# Antibody Fv design against a Tupanvirus autophagy-related protein

Target, the autophagy-related protein from Tupanvirus: MNKNKLTLGEKCIQIYPNKIPIIVNLKNINVTNFNNKFLVENDIEMSYVLVIIRRKIRIAHNESLCMFIGNNLVDSPDLVSTFYSKYKNQNDGCLHITVCKQNIFGK

Starting Fv, with heavy (HC) and light (LC) chains each numbered sequentially: VH: QVKLVQSGAEVKKPGASVKVSCKASGYTSDDEFMAWVRQAPGQGLEWIGEIALENGDTNYAQKFQGRATMTADTSTSTVYMELSSLRSEDTAVYYCARYNIVNQSKVVWGQGTTVTVSS VL: DIQMTQSPSSLSASVGDRVTITCQASQDGPSIWNWYQQKPGKAPKLLIYYAKKLQSGVPSRFSGSGSGTDYTFTISSLQPEDIATYYCQQLRSFIWTFGGGTKVEIK

In silico complex, binder last:
């Protein structure tokens, strides 16, 4: 890491120390004008992030979604801060979440 | 910093319509919605529906589908809720509430608008 | 449609008593849960968001807990200014659902 230059995530946390920068990548979900970058409180469960994402993309309530960070399915009640500490992207300092419909995996 | 100011009290006869306004002071951001909630005298809170401030998309509770219409005027930062075919049961205080889906602590309520439906 | 059962509908307690209010949803699923206080003639006031987070300026005697379909709101030591009606609120997908309310009075 270059100690004279802060990543995007490090800059965000300096300004908002109780927030975590999220970047969402949608797989096989078509949404126009999706703002895929946002800050969430660090002390909420990851399940609440899924509620936020569902609302932002206006997915039908009967469609199930999965969240991944890299190859790791998000399936625990752990806090956003726990996932950030473990999985943050070293290049930009953000937590990258991939979201897809559950039926893509359930063949 | 956001403050919501609603239009004044209304008295209507059965079968009429009412249009309540809710004006925001302050700017609108992404991921914000204006919800409408009513409360009949001595009763609980009842959600009517909401409008997305970004694009005007609406979602209504099933009970109000076909009777409630929500619109937004971005030039005046004002949201409207119109309820048609009024009945005495529609007598209530009507609240607007602006909320942010990403930041749940960022909720602001209007002062309420009393609508009385009487013959 | 989601049914919300809030209990009790009313209660009477002494200053200093512990007060507990519960809400139960008919279906599990990704949702956000909040608690509101309402005094006569006033708009509802947010006390607790994300089930357990205290809103800024709200006294620490108020707390929330729960998961899944069962949520609890607690006043650890009832004060005279806590006379109000309390509502749970669920946000699931695009829909707000309120509990029936709990009127809290001082003996």
């Amino acid at each position: 890491m270059n100690k004279n230059k802060l990543t995007l995530g490090e800059k965000c946390i300096q300004i908002y120390p109780n927030k975590i920068p999220i970047i969402v990548n949608l797989k096989n979900i078509n949404v126009t004008n999706f703002n895929n970058k946002f800050l969430v409180e660090n002390d909420i469960e990851m399940s609440y992030v899924l509620v936020i994402i569902r609302r932002k993309i206006r997915i039908a309530h009967n469609e199930s979604l999965c969240m991944f960070i890299g190859n790791n399915l998000v399936d625990s009640p752990d806090l956003v801060s726990t996932f950030y500490s473990k999985y943050k992207n070293q290049n930009d300092g953000c937590l990258h979440i991939t979201v897809c419909k559950q039926n893509i995996f359930g063949k | 910093q956001v403050k919501l100011v609603q239009s004044g009290a209304e008295v209507k006869k059965p079968g009429a319509s009412v249009k309540v306004s809710c004006k925001a002071s302050g700017y609108t951001s992404d991921d914000e919605f204006m919800a409408w909630v009513r409360q009949a005298p001595g009763q609980g809170l009842e959600w009517i529906g909401e409008i997305a401030l970004e694009n005007g998309d609406t979602n209504y509770a099933q009970k109000f589908q076909g009777r409630a219409t929500m619109t937004a005027d971005t030039s005046t930062s004002t949201v409207y809720m119109e309820l048609s075919s009024l009945r005495s049961e529609d007598t209530a205080v009507y609240y607007c509430a602006r909320y942010n889906i990403v930041n749940q602590s960022k909720v602001v309520w209007g002062q309420g608008t009393t609508v009385t439906v009487s013959s | 449609d989601i049914q919300m059962t809030q209990s009790p509908s009313s209660l009477s307690a002494s200053v200093g008593d512990r007060v507990t209010i519960t809400c139960q949803a008919s279906q599990d699923g990704p949702s956000i849960w909040n608690w509101y206080q309402q005094k006569p003639g006033k708009a509802p006031k947010l006390l607790i968001y994300y089930a357990k987070k205290l809103q800024s300026g709200v006294p620490s005697r108020f707390s929330g807990s729960g998961s899944g379909t069962d949520y609890t709101f607690t006043i650890s030591s009832l004060q005279p200014e806590d006379i109000a009606t309390y509502y749970c609120q669920q946000l699931r997908s695009f829909i707000w659902t309120f509990g029936g309310g709990t009127k809290v009075e001082i003996k």

All structures here are computed rather than measured, so every effect on binding is a prediction.

## Around target Lys19, Glu41 and Lys56

With HC N103D, the first substitution, predicted binding comes out stronger than for the starting design. HC Asn103, in CDR-H3, only grazes target Lys19, whereas aspartate forms a salt bridge with it. That pairing seems to outweigh the like charge of nearby target Glu41, against which LC Lys53 now also packs. This variant becomes the running best.

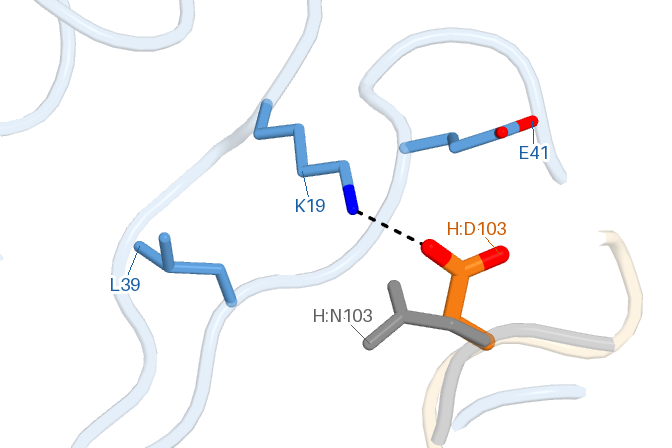
HC N103D beside target Lys19, Leu39 and Glu41, with the old side chain gray, the new one orange and target residues blue. In every panel, a dashed line is a polar contact in that particular model; a bond that most other predictions lack is treated as absent in the text.

The LC K53Q variant is predicted to associate with the target far less readily than the running best. LC Lys53, in CDR-L2, forms salt bridges with target Glu41 and Asp43. Glutamine is polar but neutral, and the variant cannot be placed reliably, which suggests that this acidic patch needs a positive partner.

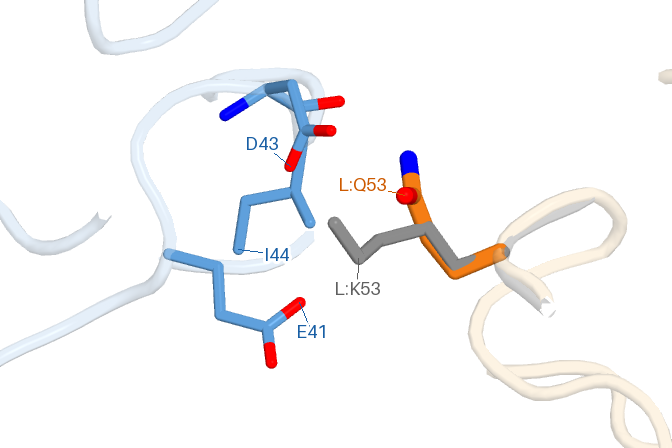
LC K53Q, overlaid on the earlier design's pose, with target Glu41, Asp43 and Ile44.

The binder bearing HC D31Y is expected to engage the target far less tightly than the running best does. HC Asp31, in CDR-H1, pairs with target Lys56. Tyrosine removes the charge and adds a bulky ring, and either could explain why no dependable binding mode emerges.

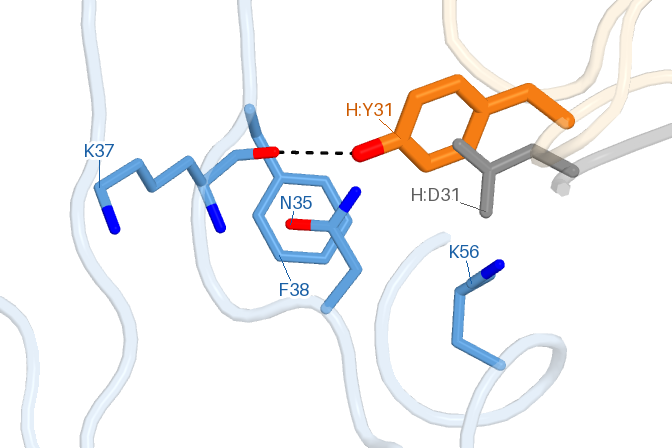
HC D31Y with target Asn35, Lys37, Phe38 and Lys56.

If the binder takes LC Y49L, its complex is predicted to form less readily. LC Tyr49, a framework residue, lies against target Glu41 and hydrogen-bonds to it. Leucine, shorter and without a hydroxyl, keeps no consistent contact with the target, which probably accounts for the loss.

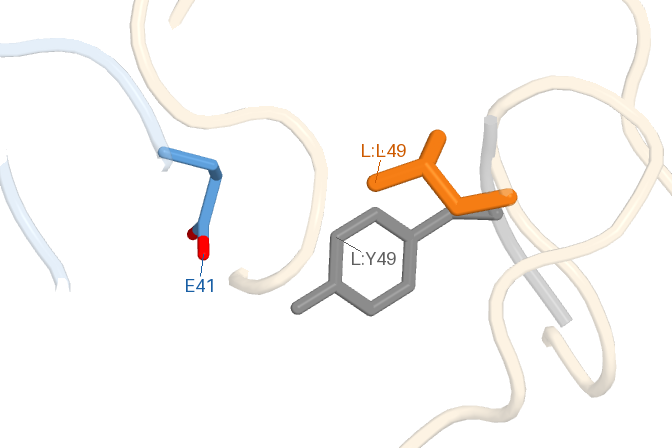
LC Y49L with target Glu41.

## Target Arg58 and the helix from Tyr48 to Lys56

Once HC N55W is introduced, the modeled interaction weakens. HC Asn55, in CDR-H2, just brushes target Arg58, while tryptophan rests against Arg58 and Asn33. LC Phe94 also gains contact with target Arg54, but LC Tyr49 stops packing against target Glu41, and LC Lys53 against target Asp43. The large ring may shift the binder at the expense of the acidic patch.

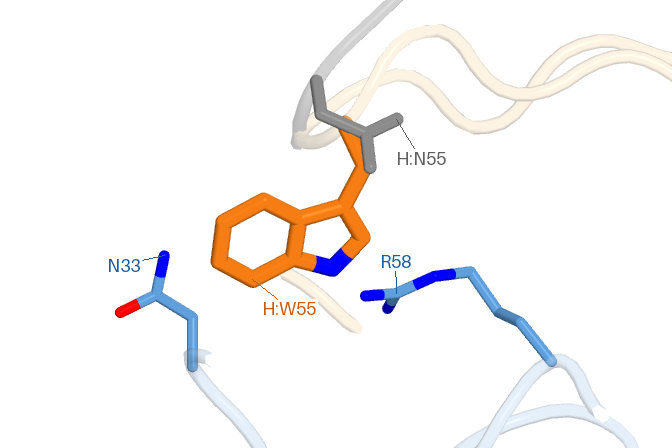
HC N55W with target Asn33 and Arg58.

With LC Y50P, predicted binding comes out far weaker than for the running best. LC Tyr50, in CDR-L2, sits against target Ile44 and Tyr48 and makes a backbone hydrogen bond with Tyr48. Proline removes the aromatic surface and constrains the loop, and either change could be why the variant finds no convincing orientation.

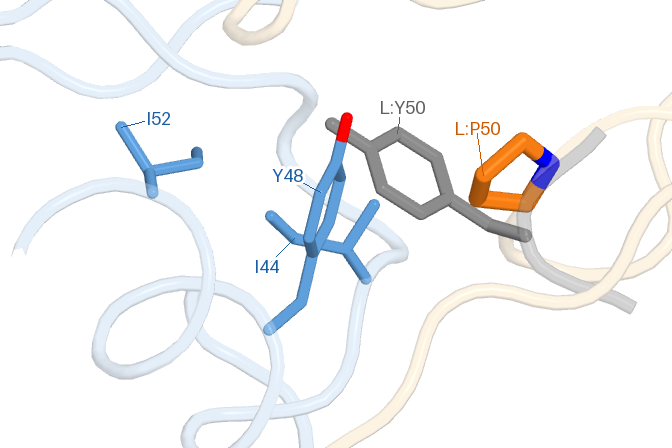
LC Y50P with target Ile44, Tyr48 and Ile52.

The HC D31T variant is predicted to associate far less readily than the running best. Threonine is close to aspartate in size but cannot form the salt bridge to target Lys56, and the binding mode is again uncertain. Since a small neutral residue fares as poorly as a large one, the missing charge is the likelier cause.

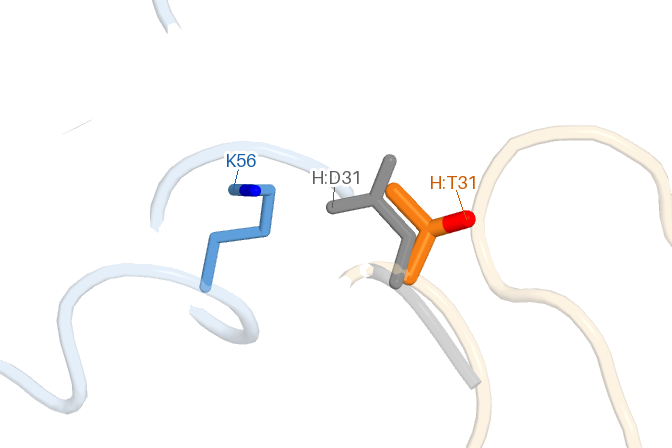
HC D31T with target Lys56.

The binder bearing HC E50Q is expected to engage the target far less tightly than the running best does. HC Glu50, in CDR-H2, forms a salt bridge with target Arg55. Glutamine has nearly the same shape, yet no reliable complex emerges, pointing to the negative charge as what matters here.

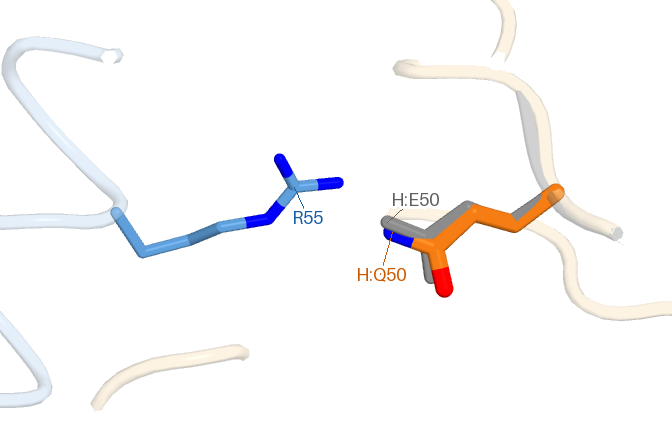
HC E50Q, overlaid on the earlier design's pose, with target Arg55.

If the binder takes HC D31E, its complex is predicted to form less readily. Glutamate preserves the salt bridge to target Lys56, and the penalty is smaller than with tyrosine or threonine. The contacts do not explain the remaining loss, though the longer, more flexible side chain may fit less well.

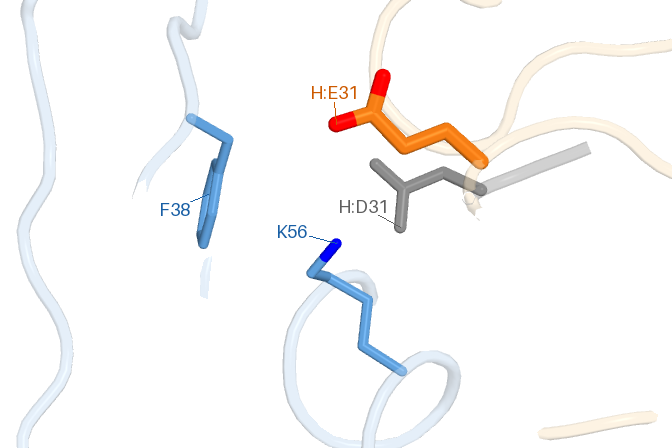
HC D31E with target Phe38 and Lys56.

## Target Val51, Phe38 and His61

Once LC P30S is introduced, the modeled interaction weakens sharply. LC Pro30, in CDR-L1, makes only glancing contact with target Val51, yet the serine variant has no well-defined placement. So little contact cannot explain the effect; proline's rigid ring may be holding the loop in shape.

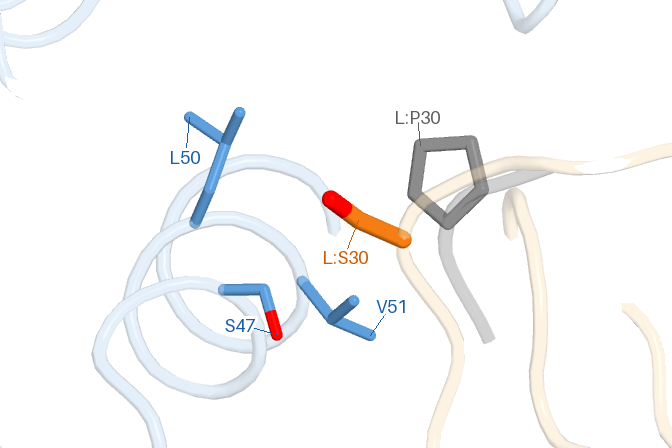
LC P30S with target Ser47, Leu50 and Val51.

With HC V102F, predicted binding comes out far weaker than for the running best. HC Val102, in CDR-H3, nestles against target Phe38 and Ile52. Phenylalanine is also hydrophobic, but the variant cannot be positioned with confidence, suggesting that this spot has too little room for a ring.

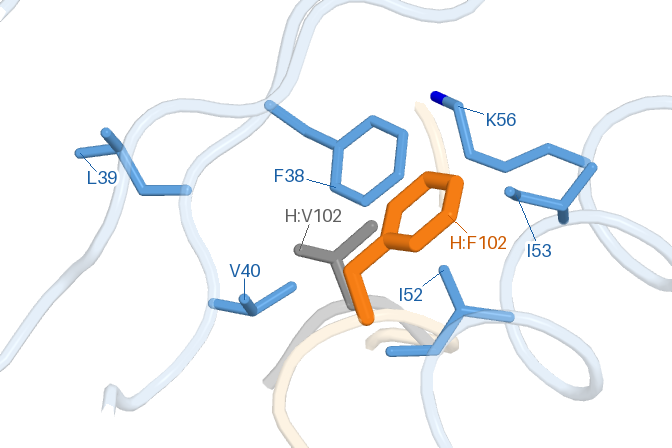
HC V102F, overlaid on the earlier design's pose, with target Phe38, Leu39, Val40, Ile52, Ile53 and Lys56.

The LC S93N variant is predicted to associate about as readily as the running best. LC Ser93, in CDR-L3, touches target His61, and asparagine keeps that contact while adding a hydrogen bond to target Arg54. The new bond may do little more than replace one with water. The substitution is not carried forward.

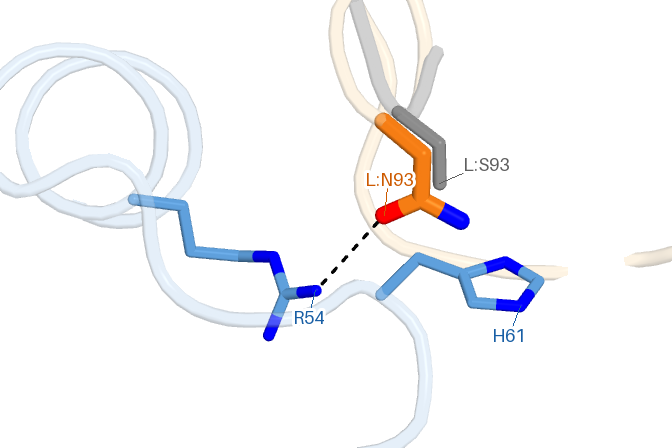
LC S93N with target Arg54 and His61.

## Target Arg54, Arg55 and Tyr48

The binder bearing HC E50Y is expected to engage the target far less tightly than the running best does. Tyrosine could in principle stack on an arginine, but it gives up the salt bridge to target Arg55, and no credible arrangement results. Like glutamine, it appears unable to stand in for the acid.

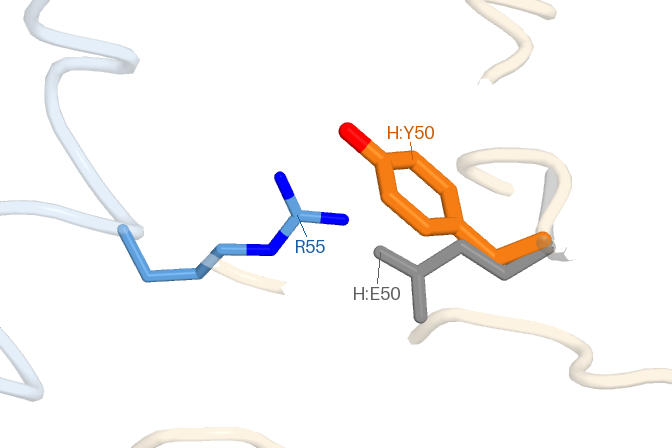
HC E50Y, overlaid on the earlier design's pose, with target Arg55.

If the binder takes HC I101K, its complex is predicted to form far less readily. HC Ile101, in CDR-H3, lies against target Arg55 and Lys56, whose long side chains offer nonpolar surface. Lysine would bring a positive charge next to theirs, and repulsion is a plausible reason that the variant has no reliable placement.

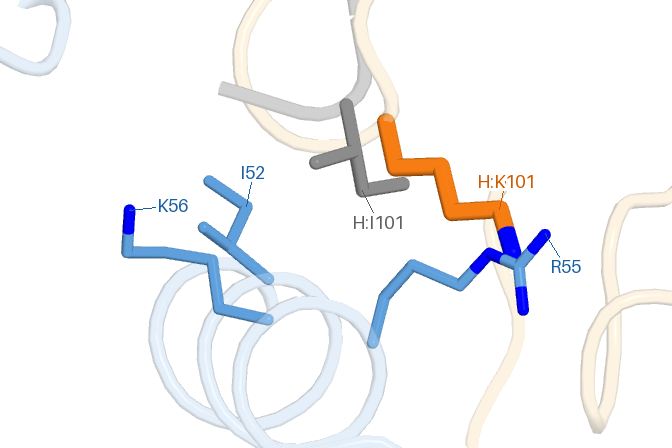
HC I101K, overlaid on the earlier design's pose, with target Ile52, Arg55 and Lys56.

Once LC F94D is introduced, the modeled interaction strengthens. LC Phe94, in CDR-L3, rests on target Arg55, Arg58 and Ile59. Aspartate instead sits against Arg54 and Arg55 and forms a salt bridge with Arg54, so a complementary charge seems to suit this basic surface better than a ring.

Other contacts shift too. HC Thr58 gains a backbone hydrogen bond with target Arg58, HC Ile101 meets target Ile52, and LC Tyr50 packs against target Glu41 as LC Tyr49 loses its hydrogen bond and packing there. The variant, carrying HC N103D + LC F94D, becomes the running best.

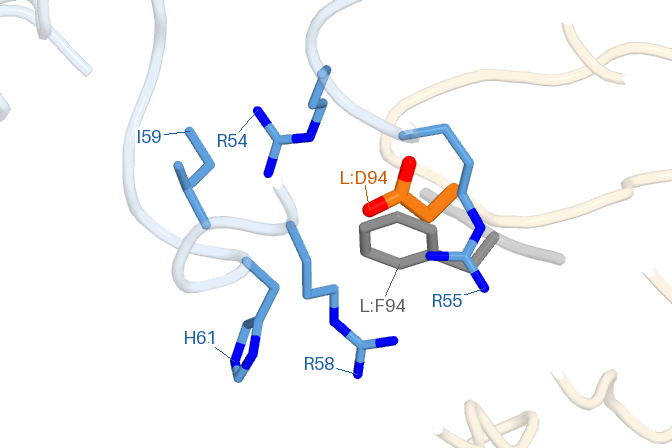
LC F94D with target Arg54, Arg55, Arg58, Ile59 and His61.

With LC Y50E, predicted binding comes out far weaker than for the running best. LC Tyr50 by now covers target Glu41, Ile44 and Tyr48. Glutamate still touches Tyr48 and hydrogen-bonds to it, but loses Ile44 and places a like charge near Glu41, against which LC Lys53 no longer packs. New contacts of HC Val102 with target Ile52 and LC Pro30 with target Ser47 apparently do not compensate. As with proline, losing the ring probably matters, here compounded by repulsion.

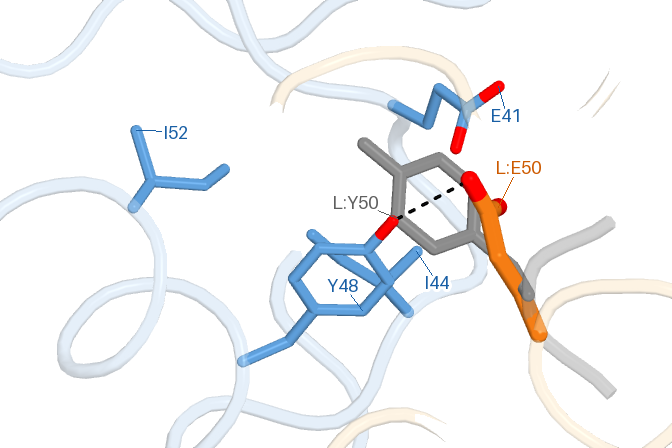
LC Y50E with target Glu41, Ile44, Tyr48 and Ile52.

## The resulting Fv and the target's preferences

The best design overall carries HC N103D + LC F94D. It is predicted to bind far better than the starting Fv, and its modeled interface is of moderate confidence.

Final sequence: VH: QVKLVQSGAEVKKPGASVKVSCKASGYTSDDEFMAWVRQAPGQGLEWIGEIALENGDTNYAQKFQGRATMTADTSTSTVYMELSSLRSEDTAVYYCARYNIVDQSKVVWGQGTTVTVSS VL: DIQMTQSPSSLSASVGDRVTITCQASQDGPSIWNWYQQKPGKAPKLLIYYAKKLQSGVPSRFSGSGSGTDYTFTISSLQPEDIATYYCQQLRSDIWTFGGGTKVEIK

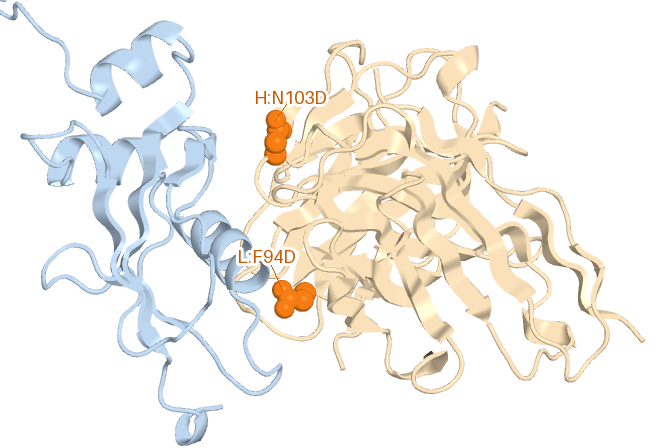
The whole final complex, with the target pale blue, the binder pale orange and the side chains changed by HC N103D + LC F94D as orange spheres.

The predictions favor matching charge patch by patch. The target's basic residues call for acids: HC Glu50 for Arg55, HC Asp31 for Lys56, LC Asp94 for Arg54 and HC Asp103 for Lys19. At HC 31, aspartate is preferred to glutamate. HC Asp57 also pairs with target Arg58, though it is not varied here. The target's acidic Glu41 and Asp43 call for a positive partner, supplied by LC Lys53.

Between these charges, the models favor an aromatic side chain at LC 50 over target Ile44 and Tyr48, a compact hydrophobic one at HC 102 against target Phe38, and a nonpolar one at HC 101 along target Ile52 and Arg55. Proline is preferred to serine at LC 30. Tyrosine is preferred to leucine at LC 49, although its contacts with target Glu41 are absent from the final model. LC 93 accepts serine or asparagine.

The predictions argue against neutralizing HC Asp31, HC Glu50 or LC Lys53, against a positive charge at HC 101 or a negative one at LC 50, and against large rings at HC 55 or HC 102.